# Side-chain requirements at a nanobody interface with a DUF4326 protein

The target is a DUF4326 domain-containing protein from the Terrabacteria group, possibly a single domain of it: MQKVVNRRKDREEVYIGRGSKWGNPFKVGEHGAKGECVQLFTEWICRGEGRYLLNQLGELEGKTLGCYCAPKGGTDHTHRPWVCHGQVLLALLQHRRAKLSRRAAA

The starting binder is a nanobody (VHH): EVQLQESGGGLVQAGGSLRLSCAASGSISRIISTGWYRQAPGKQREVVAVIQSNGITGYVDSVKGRFTISRDNAKNTVYLQMNSLKPEDTAVYYCNVLLSGRSVRYEWGKGTLVTVSS

Folding the sequences together gives this model.
């Protein structure tokens, strides 16, 4: 199962934090609390201007993701509540895998 | 309240270039990012390129390598340089801005027509 890790504690294969196209444009404190900014990121990538990234999710497939917002030891989309936008990306990747599996079996 | 004025559209032959401009005025401190979108006849409006206030850019795959989004902060203007244009790029091009707040909110320009002839 893919994970998002804190790059201060673990090695990542792809950086998804601030300074990358995968970063959350909504800043904690400025645009809301941590959970609110994850919700804003979800809206932005699913229905907003960030949706172009949905067709680019393949770049992340099978890779360990890294940012500064992930908890020690890493996390994934099955751990709630979501505290890191990387959990949103992992959920989108799982959805993508399920869609591709259905298309291949048809 | 952010006002957007687009310019630079027109007719160009395939392989040619155009530069679109999106000038912003009003409450510009609220802008998180600026985007270019396009809508071809009979299709839904789609994102083409974005530039965040921190300078991070993004592109849809069909324009990557051909289009460049950039910003002139002194003029509060975002540009879309469109090179190697194809007939498939023909559309009304819109700029918009993503505004700070508790929800995802946009202000839109009126659009500028780009026609690429074969």
């Amino acid at each position: 199962m893919q994970k998002v890790v804190n790059r201060r504690k673990d090695r990542e294969e792809v950086y998804i934090g601030r300074g990358s196209k995968w970063g959350n444009p909504f800043k904690v404190g400025e645009h809301g609390a941590k959970g609110e900014c994850v919700q804003l990121f979800t809206e932005w990538i699913c229905r907003g201007e960030g949706r172009y990234l949905l067709n680019q999710l393949g770049e992340l497939e099978g890779k360990t993701l890294g940012c500064y917002c992930a908890p020690k030891g890493g996390t994934d989309h099955t751990h709630r509540p979501w505290v890191c936008h990387g959990q949103v990306l992992l959920a989108l990747l799982q959805h993508r895998r399920a869609k591709l599996s259905r298309r291949a079996a048809a | 309240e952010v006002q957007l004025q687009e310019s630079g559209g027109g007719l160009v032959q395939a392989g040619g270039s155009l530069r679109l401009s999106c000038a912003a005025s009003g409450s510009i401190s609220r802008i998180i990012s600026t985007g270019w979108y396009r809508q071809a006849p009979g299709k839904q409006r789609e994102v083409v390129a974005v530039i965040q206030s921190n300078g991070i850019t993004g592109y849809v795959d069909s324009v990557k390598g051909r289009f460049t989004i950039s910003r002139d902060n002194a003029k509060n203007t975002v540009y879309l340089q469109m090179n190697s244009l194809k007939p498939e790029d023909t559309a009304v091009y819109y700029c918009n801005v993503l505004l700070s707040g508790r929800s995802v909110r946009y202000e839109w320009g009126k659009g500028t027509l780009v026609t690429v002839s074969s």

The site spans helices and loops of the target. Its helical part includes Glu43, Trp44, Tyr52 and Gln56, and its loops contribute Gly19, Lys21, Phe26, His31 and Glu49. The nanobody meets this surface with all three complementarity-determining regions (CDRs) and part of its framework. Residues are numbered sequentially along each chain, without an antibody numbering scheme.

All structures and binding outcomes described here come from computational prediction, and none has been measured. Each variant is built on and compared with the reference, meaning the best design up to that point. Edits always refer to the binder.

## CDR2 and its neighbouring loops

N54Q is predicted to leave affinity about where it was. Binder Asn54 only grazes target Arg18, and glutamine, the same amide on a longer arm, does no more. The starting design remains the reference.

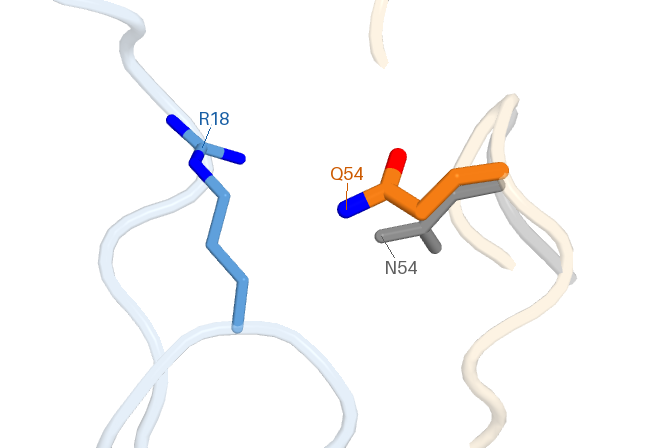
N54Q beside target Arg18, with the old side chain in gray, the new one in orange and target residues in blue. In every panel, a dashed line is a polar contact in that particular model; a bond that most other predictions lack is treated as absent in the text.

With S33D/I56F/L98F, predicted affinity falls far below that of the reference, and no reliable pose emerges. In the reference, binder Ser33 hydrogen-bonds to target Glu49, Ile56 rests on target Gly19, and Leu98 lies loosely by target Phe26, Trp44 and Glu49. Aspartate would put a negative charge beside Glu49, and the phenylalanines add bulk, but these possible causes cannot be separated.

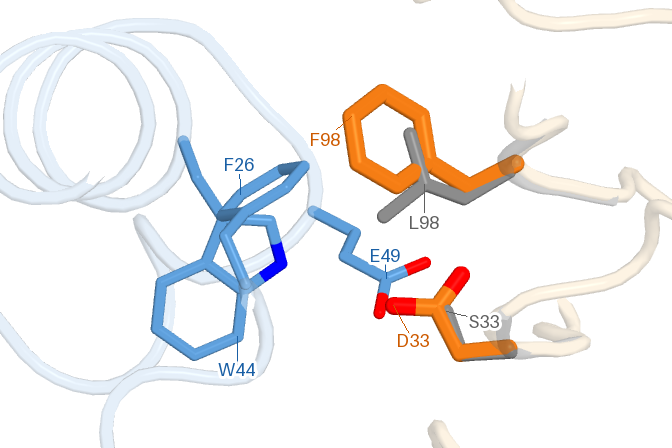
L98F and S33D, laid onto the reference pose, with target Phe26, Trp44 and Glu49.

For this binder, T57E is neutral in the predictions and is not kept. Binder Thr57 has only marginal contact with target Lys21. Although glutamate could in principle pair with a lysine, it finds no stable partner.

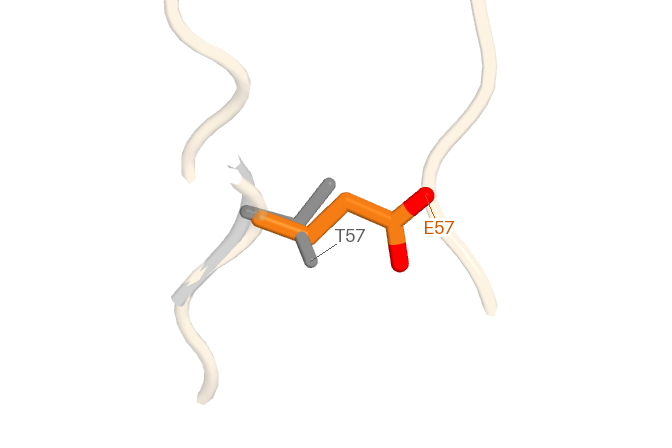
T57E, with no target residue near enough to be drawn.

It would seem that G58I/Y59F/S100D leaves predicted affinity much lower. Binder Ile58 packs against target Lys21 and Tyr52, where glycine only brushed Tyr52. Asp100 hydrogen-bonds to the backbone of target Lys27 and Val28, replacing serine's faint contact with His31. The pose shifts, however, and binder Ser33 loses its hydrogen bond to target Glu49, while positions 59 and 61 both lose theirs to target Gln56. The new contacts apparently do not repay that displacement.

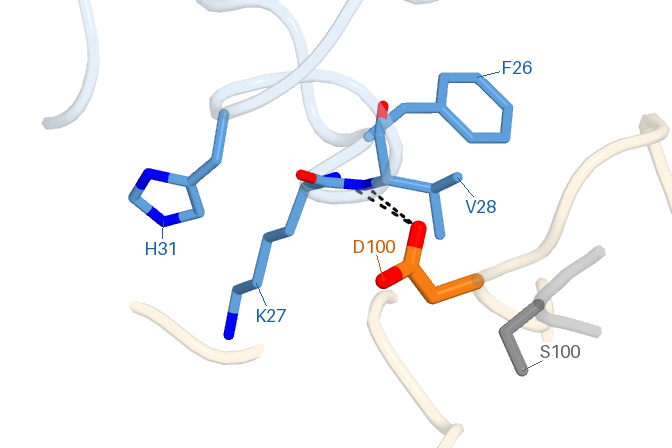
S100D with target Phe26, Lys27, Val28 and His31.

## CDR1 and CDR3 along the face from target Phe26 to Glu43

Under I32N/L98N/V104W, computed affinity is diminished relative to the reference. Binder Asn98 gains a hydrogen bond to target Glu49, and Trp104 adds one to target Glu43 while keeping valine's packing there. Asn32, however, only skims target Pro25 and Phe26, whereas isoleucine packed against Phe26 and His31. Losing that nonpolar contact may outweigh the added hydrogen bonds, which must compete with water.

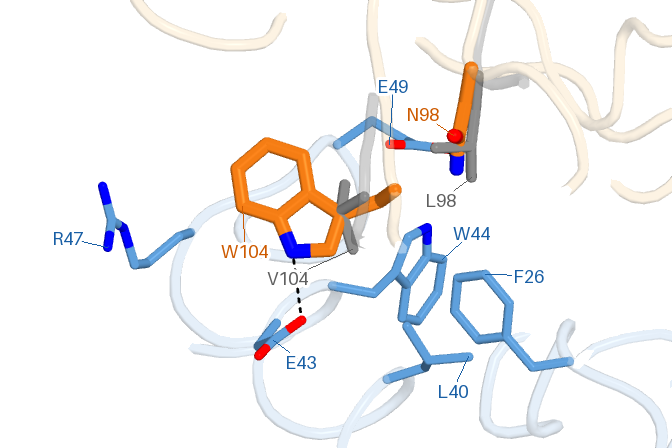
V104W and L98N with target Phe26, Glu43, Trp44 and Glu49.

I32Y/Y59F/S103F severely hinders predicted binding, leaving no dependable pose. The variant puts a large ring in place of binder Ile32, removes the hydroxyl of Tyr59 and enlarges Ser103, which lay at the edge of target Leu40. Crowding against target Phe26 and His31 is plausible but unproven.

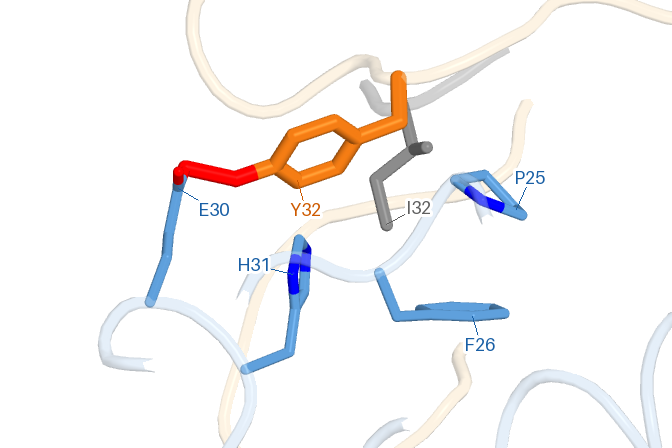
I32Y with target Pro25, Phe26, Glu30 and His31.

G58A/G101S/V104K appears to leave modelled affinity far lower, again without a credible pose. Two binder glycines acquire side chains, one near target Tyr52 and the other near His31 and Leu40. Lysine at 104 might have paired with target Glu43, on which valine packed, but any such benefit fails to rescue the combination.

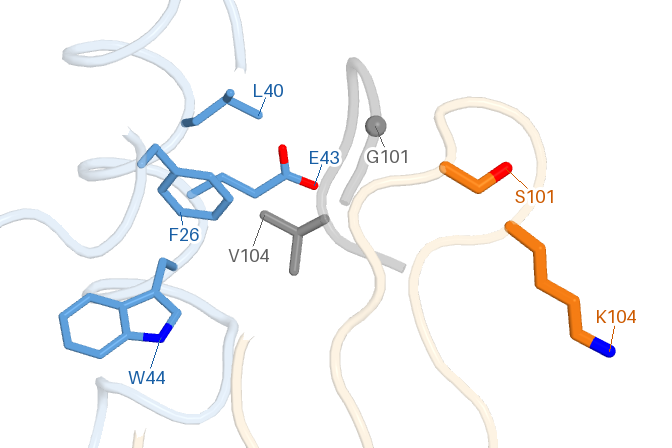
V104K and G101S, laid onto the reference pose, with target Phe26, Leu40, Glu43 and Trp44.

With S103A, the predicted affinity of the reference is retained. Serine and alanine both make only glancing contact with target Leu40, so the hydroxyl seems dispensable. The starting design is still the reference.

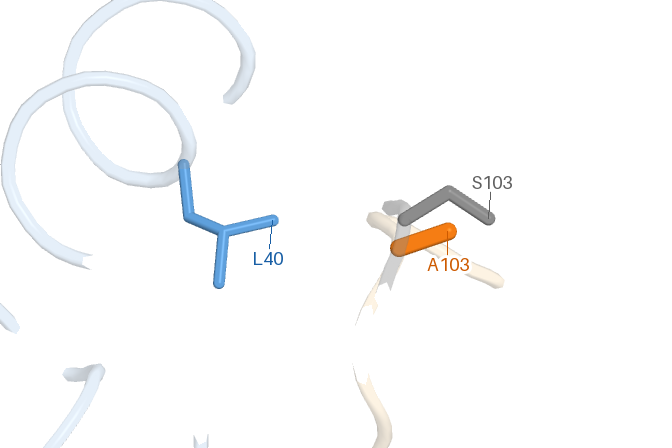
S103A beside target Leu40.

## The surface around target Trp44, Glu49 and Tyr52

G58K is predicted to hinder binding greatly. Binder Gly58 sat lightly against target Tyr52, whereas lysine forms a salt bridge with target Glu49 in a different pose. This single edit suggests that the original arrangement needs the space or backbone freedom of glycine, consistent with the earlier variants carrying isoleucine and alanine here.

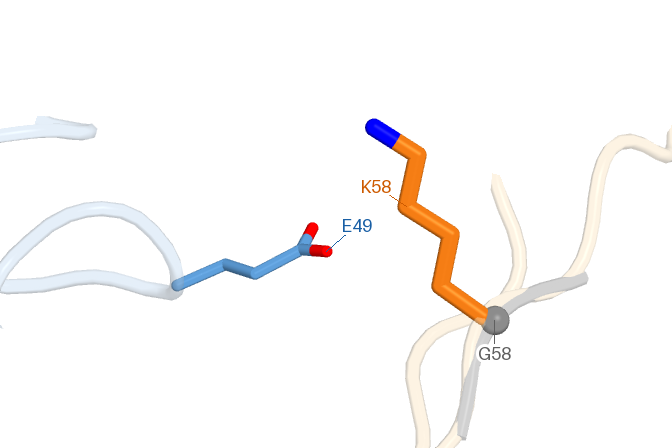
G58K with target Glu49, the earlier binder being laid onto the new pose.

It would seem that Q52R leaves predicted affinity higher. Binder Gln52 hardly reached target Pro25 and Trp44. Arginine packs on Trp44 and hydrogen-bonds to the backbone of target Lys21 and Gly23. Its length and its flat guanidinium group, a good donor to backbone carbonyls, probably let it join the target's loop and helix at once. Elsewhere, binder Ile56 gains packing on target Lys21, Val104 on Phe26, and Ser100 a hydrogen bond to His31. This variant becomes the reference.

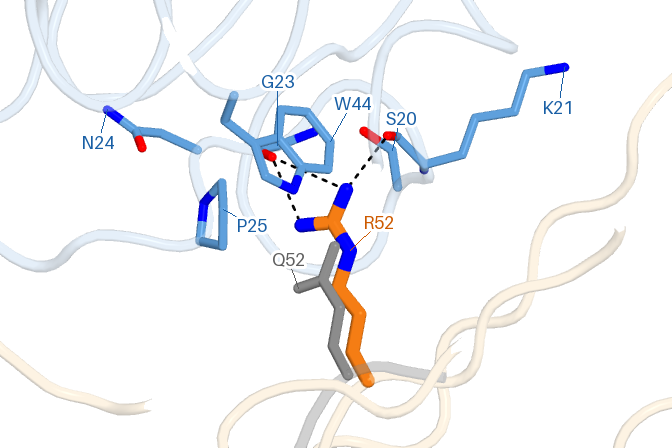
Q52R with target Lys21, Gly23, Pro25 and Trp44.

S33T diminishes computed affinity relative to the new reference. Threonine keeps serine's hydrogen bond to target Glu49, and binder Ile32 gains packing on target His31. However, binder Leu98 loses its packing on target Glu49, Val104 its packing on Glu43, and Ser100 its bond to His31. The extra methyl group may nudge CDR3 out of place, implying that size matters here as well as the hydroxyl.

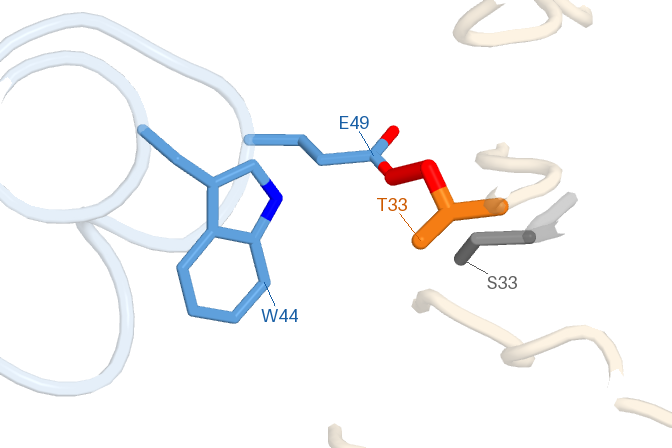
S33T with target Trp44 and Glu49.

For this binder, G58V/Y59M/Y106T is a major hindrance to predicted binding, and no pose can be assigned with confidence. Binder Gly58 is again replaced, along with two tyrosines: Tyr59, whose backbone bonded to target Gln56, and Tyr106, which bonded to the backbone of target Glu49. Threonine is probably too short to preserve the latter bond, though any of the edits could contribute.

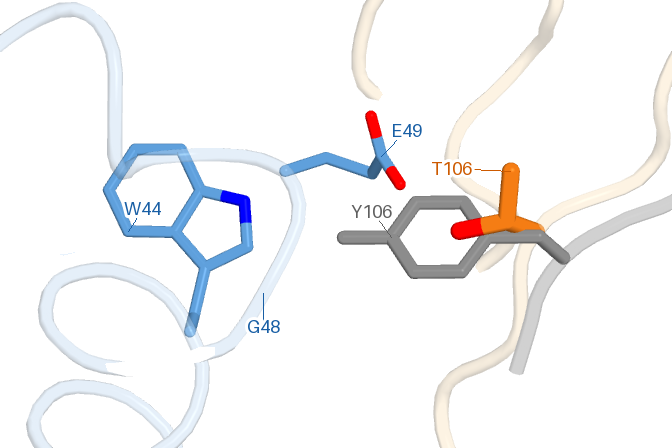
Y106T with target Trp44, Gly48 and Glu49.

## The patch formed by target Pro25, Phe26 and His31

S100Y/G101L/R102Q appears to leave modelled affinity higher. Binder Ser100 offered a hydrogen bond to target His31, whereas tyrosine bonds to that residue's backbone and packs against both His31 and Leu40. Neither Leu101 nor Gln102 holds a lasting contact, although glycine had grazed the target and arginine had packed on His31. Binder Ile32 gains packing on His31, while Leu98 loosens from target Phe26 and Glu49. The tyrosine ring is the likeliest source of the gain, but no variant isolates it. All three edits pass into the new reference.

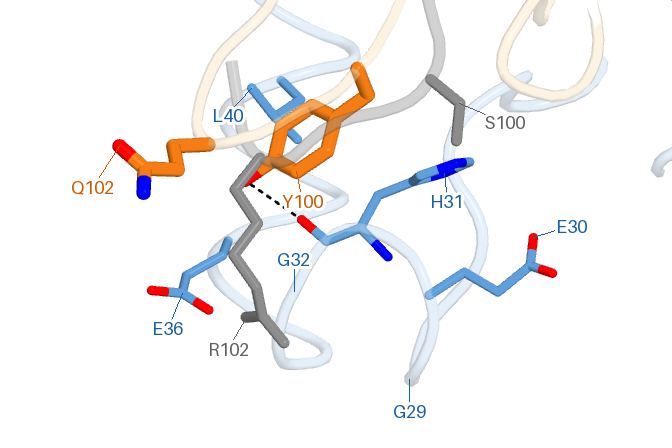
S100Y and R102Q with target Glu30, His31, Glu36 and Leu40.

With I32F, predicted affinity drops far below the reference. Binder Ile32 packed on target Pro25, Phe26 and His31, and phenylalanine keeps only the last two. Despite some new packing elsewhere, binder Tyr100 loses its bond to the His31 backbone and Tyr106 its packing on target Glu49. Since the smaller, polar asparagine also appeared in a poorer variant, the patch seems to select for shape as well as hydrophobicity.

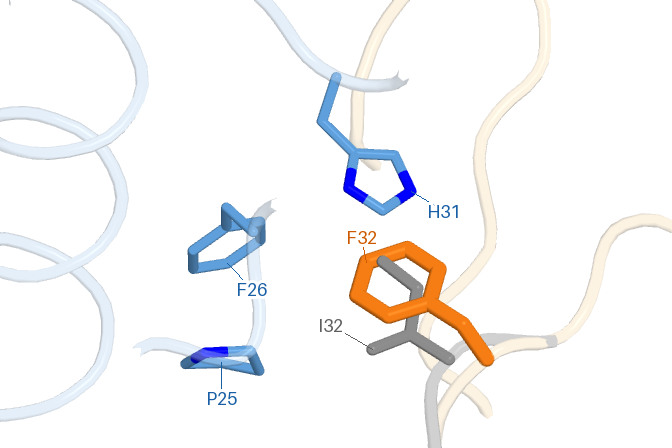
I32F with target Pro25, Phe26 and His31.

I32H/Y59Q/Y100S strongly hinders binding in the predictions and yields no trustworthy pose. It places a polar ring at binder position 32, replaces Tyr59 near target Gln56, and gives up Tyr100's packing on target His31 and Leu40. Earlier references held a pose with Ser100, so that reversion alone is an unlikely explanation.

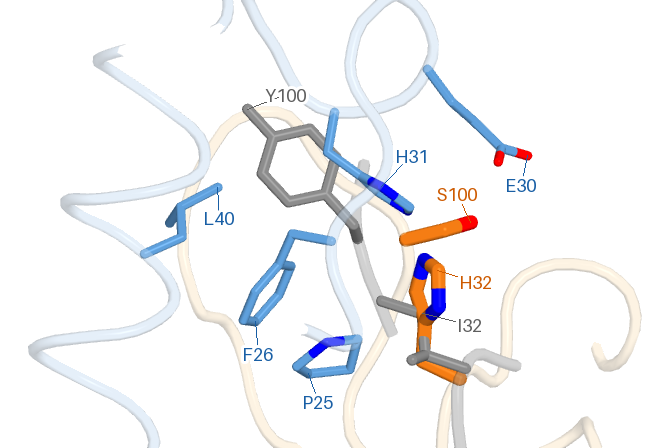
I32H and Y100S with target Pro25, Phe26, His31 and Leu40.

It would seem that N54L/L98M/Y106R leaves computed affinity lower. Binder Leu54 now packs on target Arg18, and Met98 on target Phe26, Trp44 and Glu49, where their predecessors made only light contact. Arg106 exchanges tyrosine's bond to the Glu49 backbone for a salt bridge with its side chain. Meanwhile, binder Ser33 loses its bond to Glu49, Val47 its packing there, and Ile32 its packing on target Pro25. The new contacts may come at the expense of better ones.

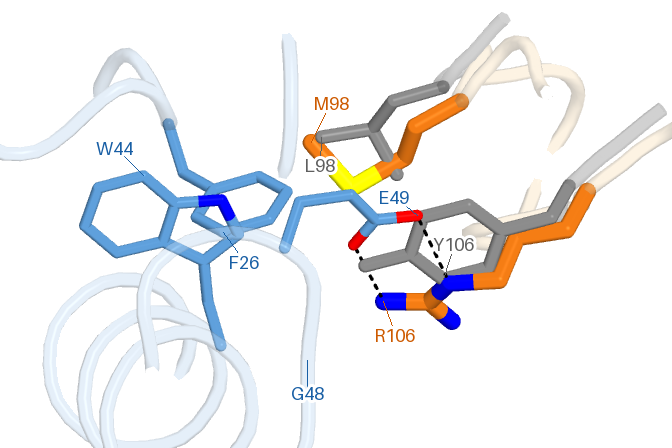
L98M and Y106R with target Phe26, Trp44, Gly48 and Glu49.

Under I32V/S33P/N54Y, predicted affinity is greatly diminished and no convincing pose remains. Valine shortens the binder side chain that packed on target Pro25, Phe26 and His31. Proline removes the hydroxyl that bonded to target Glu49 and constrains the CDR1 backbone, while tyrosine adds bulk near target Arg18. Their individual contributions are unresolved.

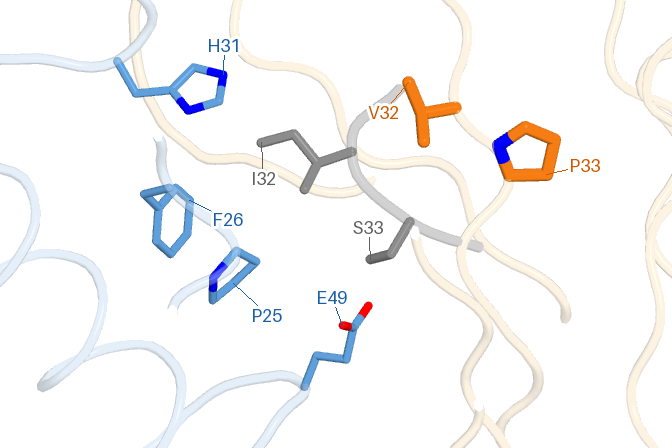
I32V and S33P, laid onto the reference pose, with target Pro25, Phe26, His31 and Glu49.

## The interface as a whole

The best design carries Q52R/S100Y/G101L/R102Q. It has a confidently modelled interface and is predicted to bind far better than the starting nanobody.

Its sequence is: EVQLQESGGGLVQAGGSLRLSCAASGSISRIISTGWYRQAPGKQREVVAVIRSNGITGYVDSVKGRFTISRDNAKNTVYLQMNSLKPEDTAVYYCNVLLYLQSVRYEWGKGTLVTVSS

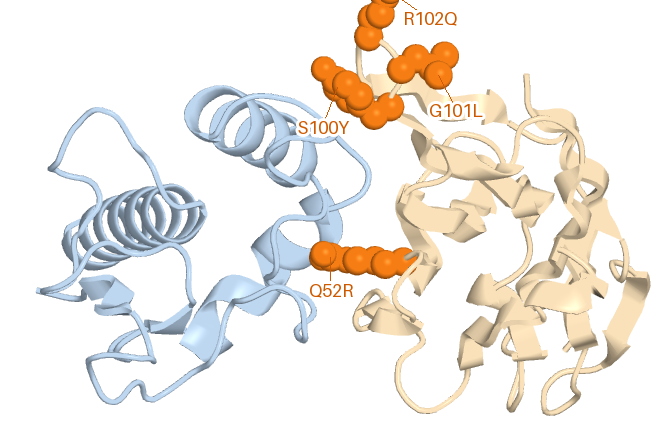
The final complex, with the target in pale blue, the binder in pale orange and the side chains that differ from the start as orange spheres.

The predictions favor a binder with a long hydrogen-bond donor, arginine, at position 52, reaching the backbone of target Lys21 and Gly23 while packing on Pro25 and Trp44. They favor isoleucine at 32 against target Pro25, Phe26 and His31, and probably tyrosine at 100 against His31 and Leu40. Target Glu49 is best met by a small hydroxyl, Ser33, with Tyr106 bonding to its backbone. In the favored pose, binder Val47 and Val50 cover target Glu49 and Tyr52, Ile56 rests on Gly19, Val104 packs on Phe26, and Tyr59 and Asp61 hold Gln56, although none of these was tested alone.

Conservative edits at binder positions 54 and 103, and glutamate at 57, make little predicted difference. The predictions argue against replacing Gly58, putting a ring at 32, or enlarging Ser33 even by a methyl group. They also give little reason to pursue a new salt bridge or hydrogen bond when it displaces the pose or costs the existing contacts with target Phe26, His31 and Glu49.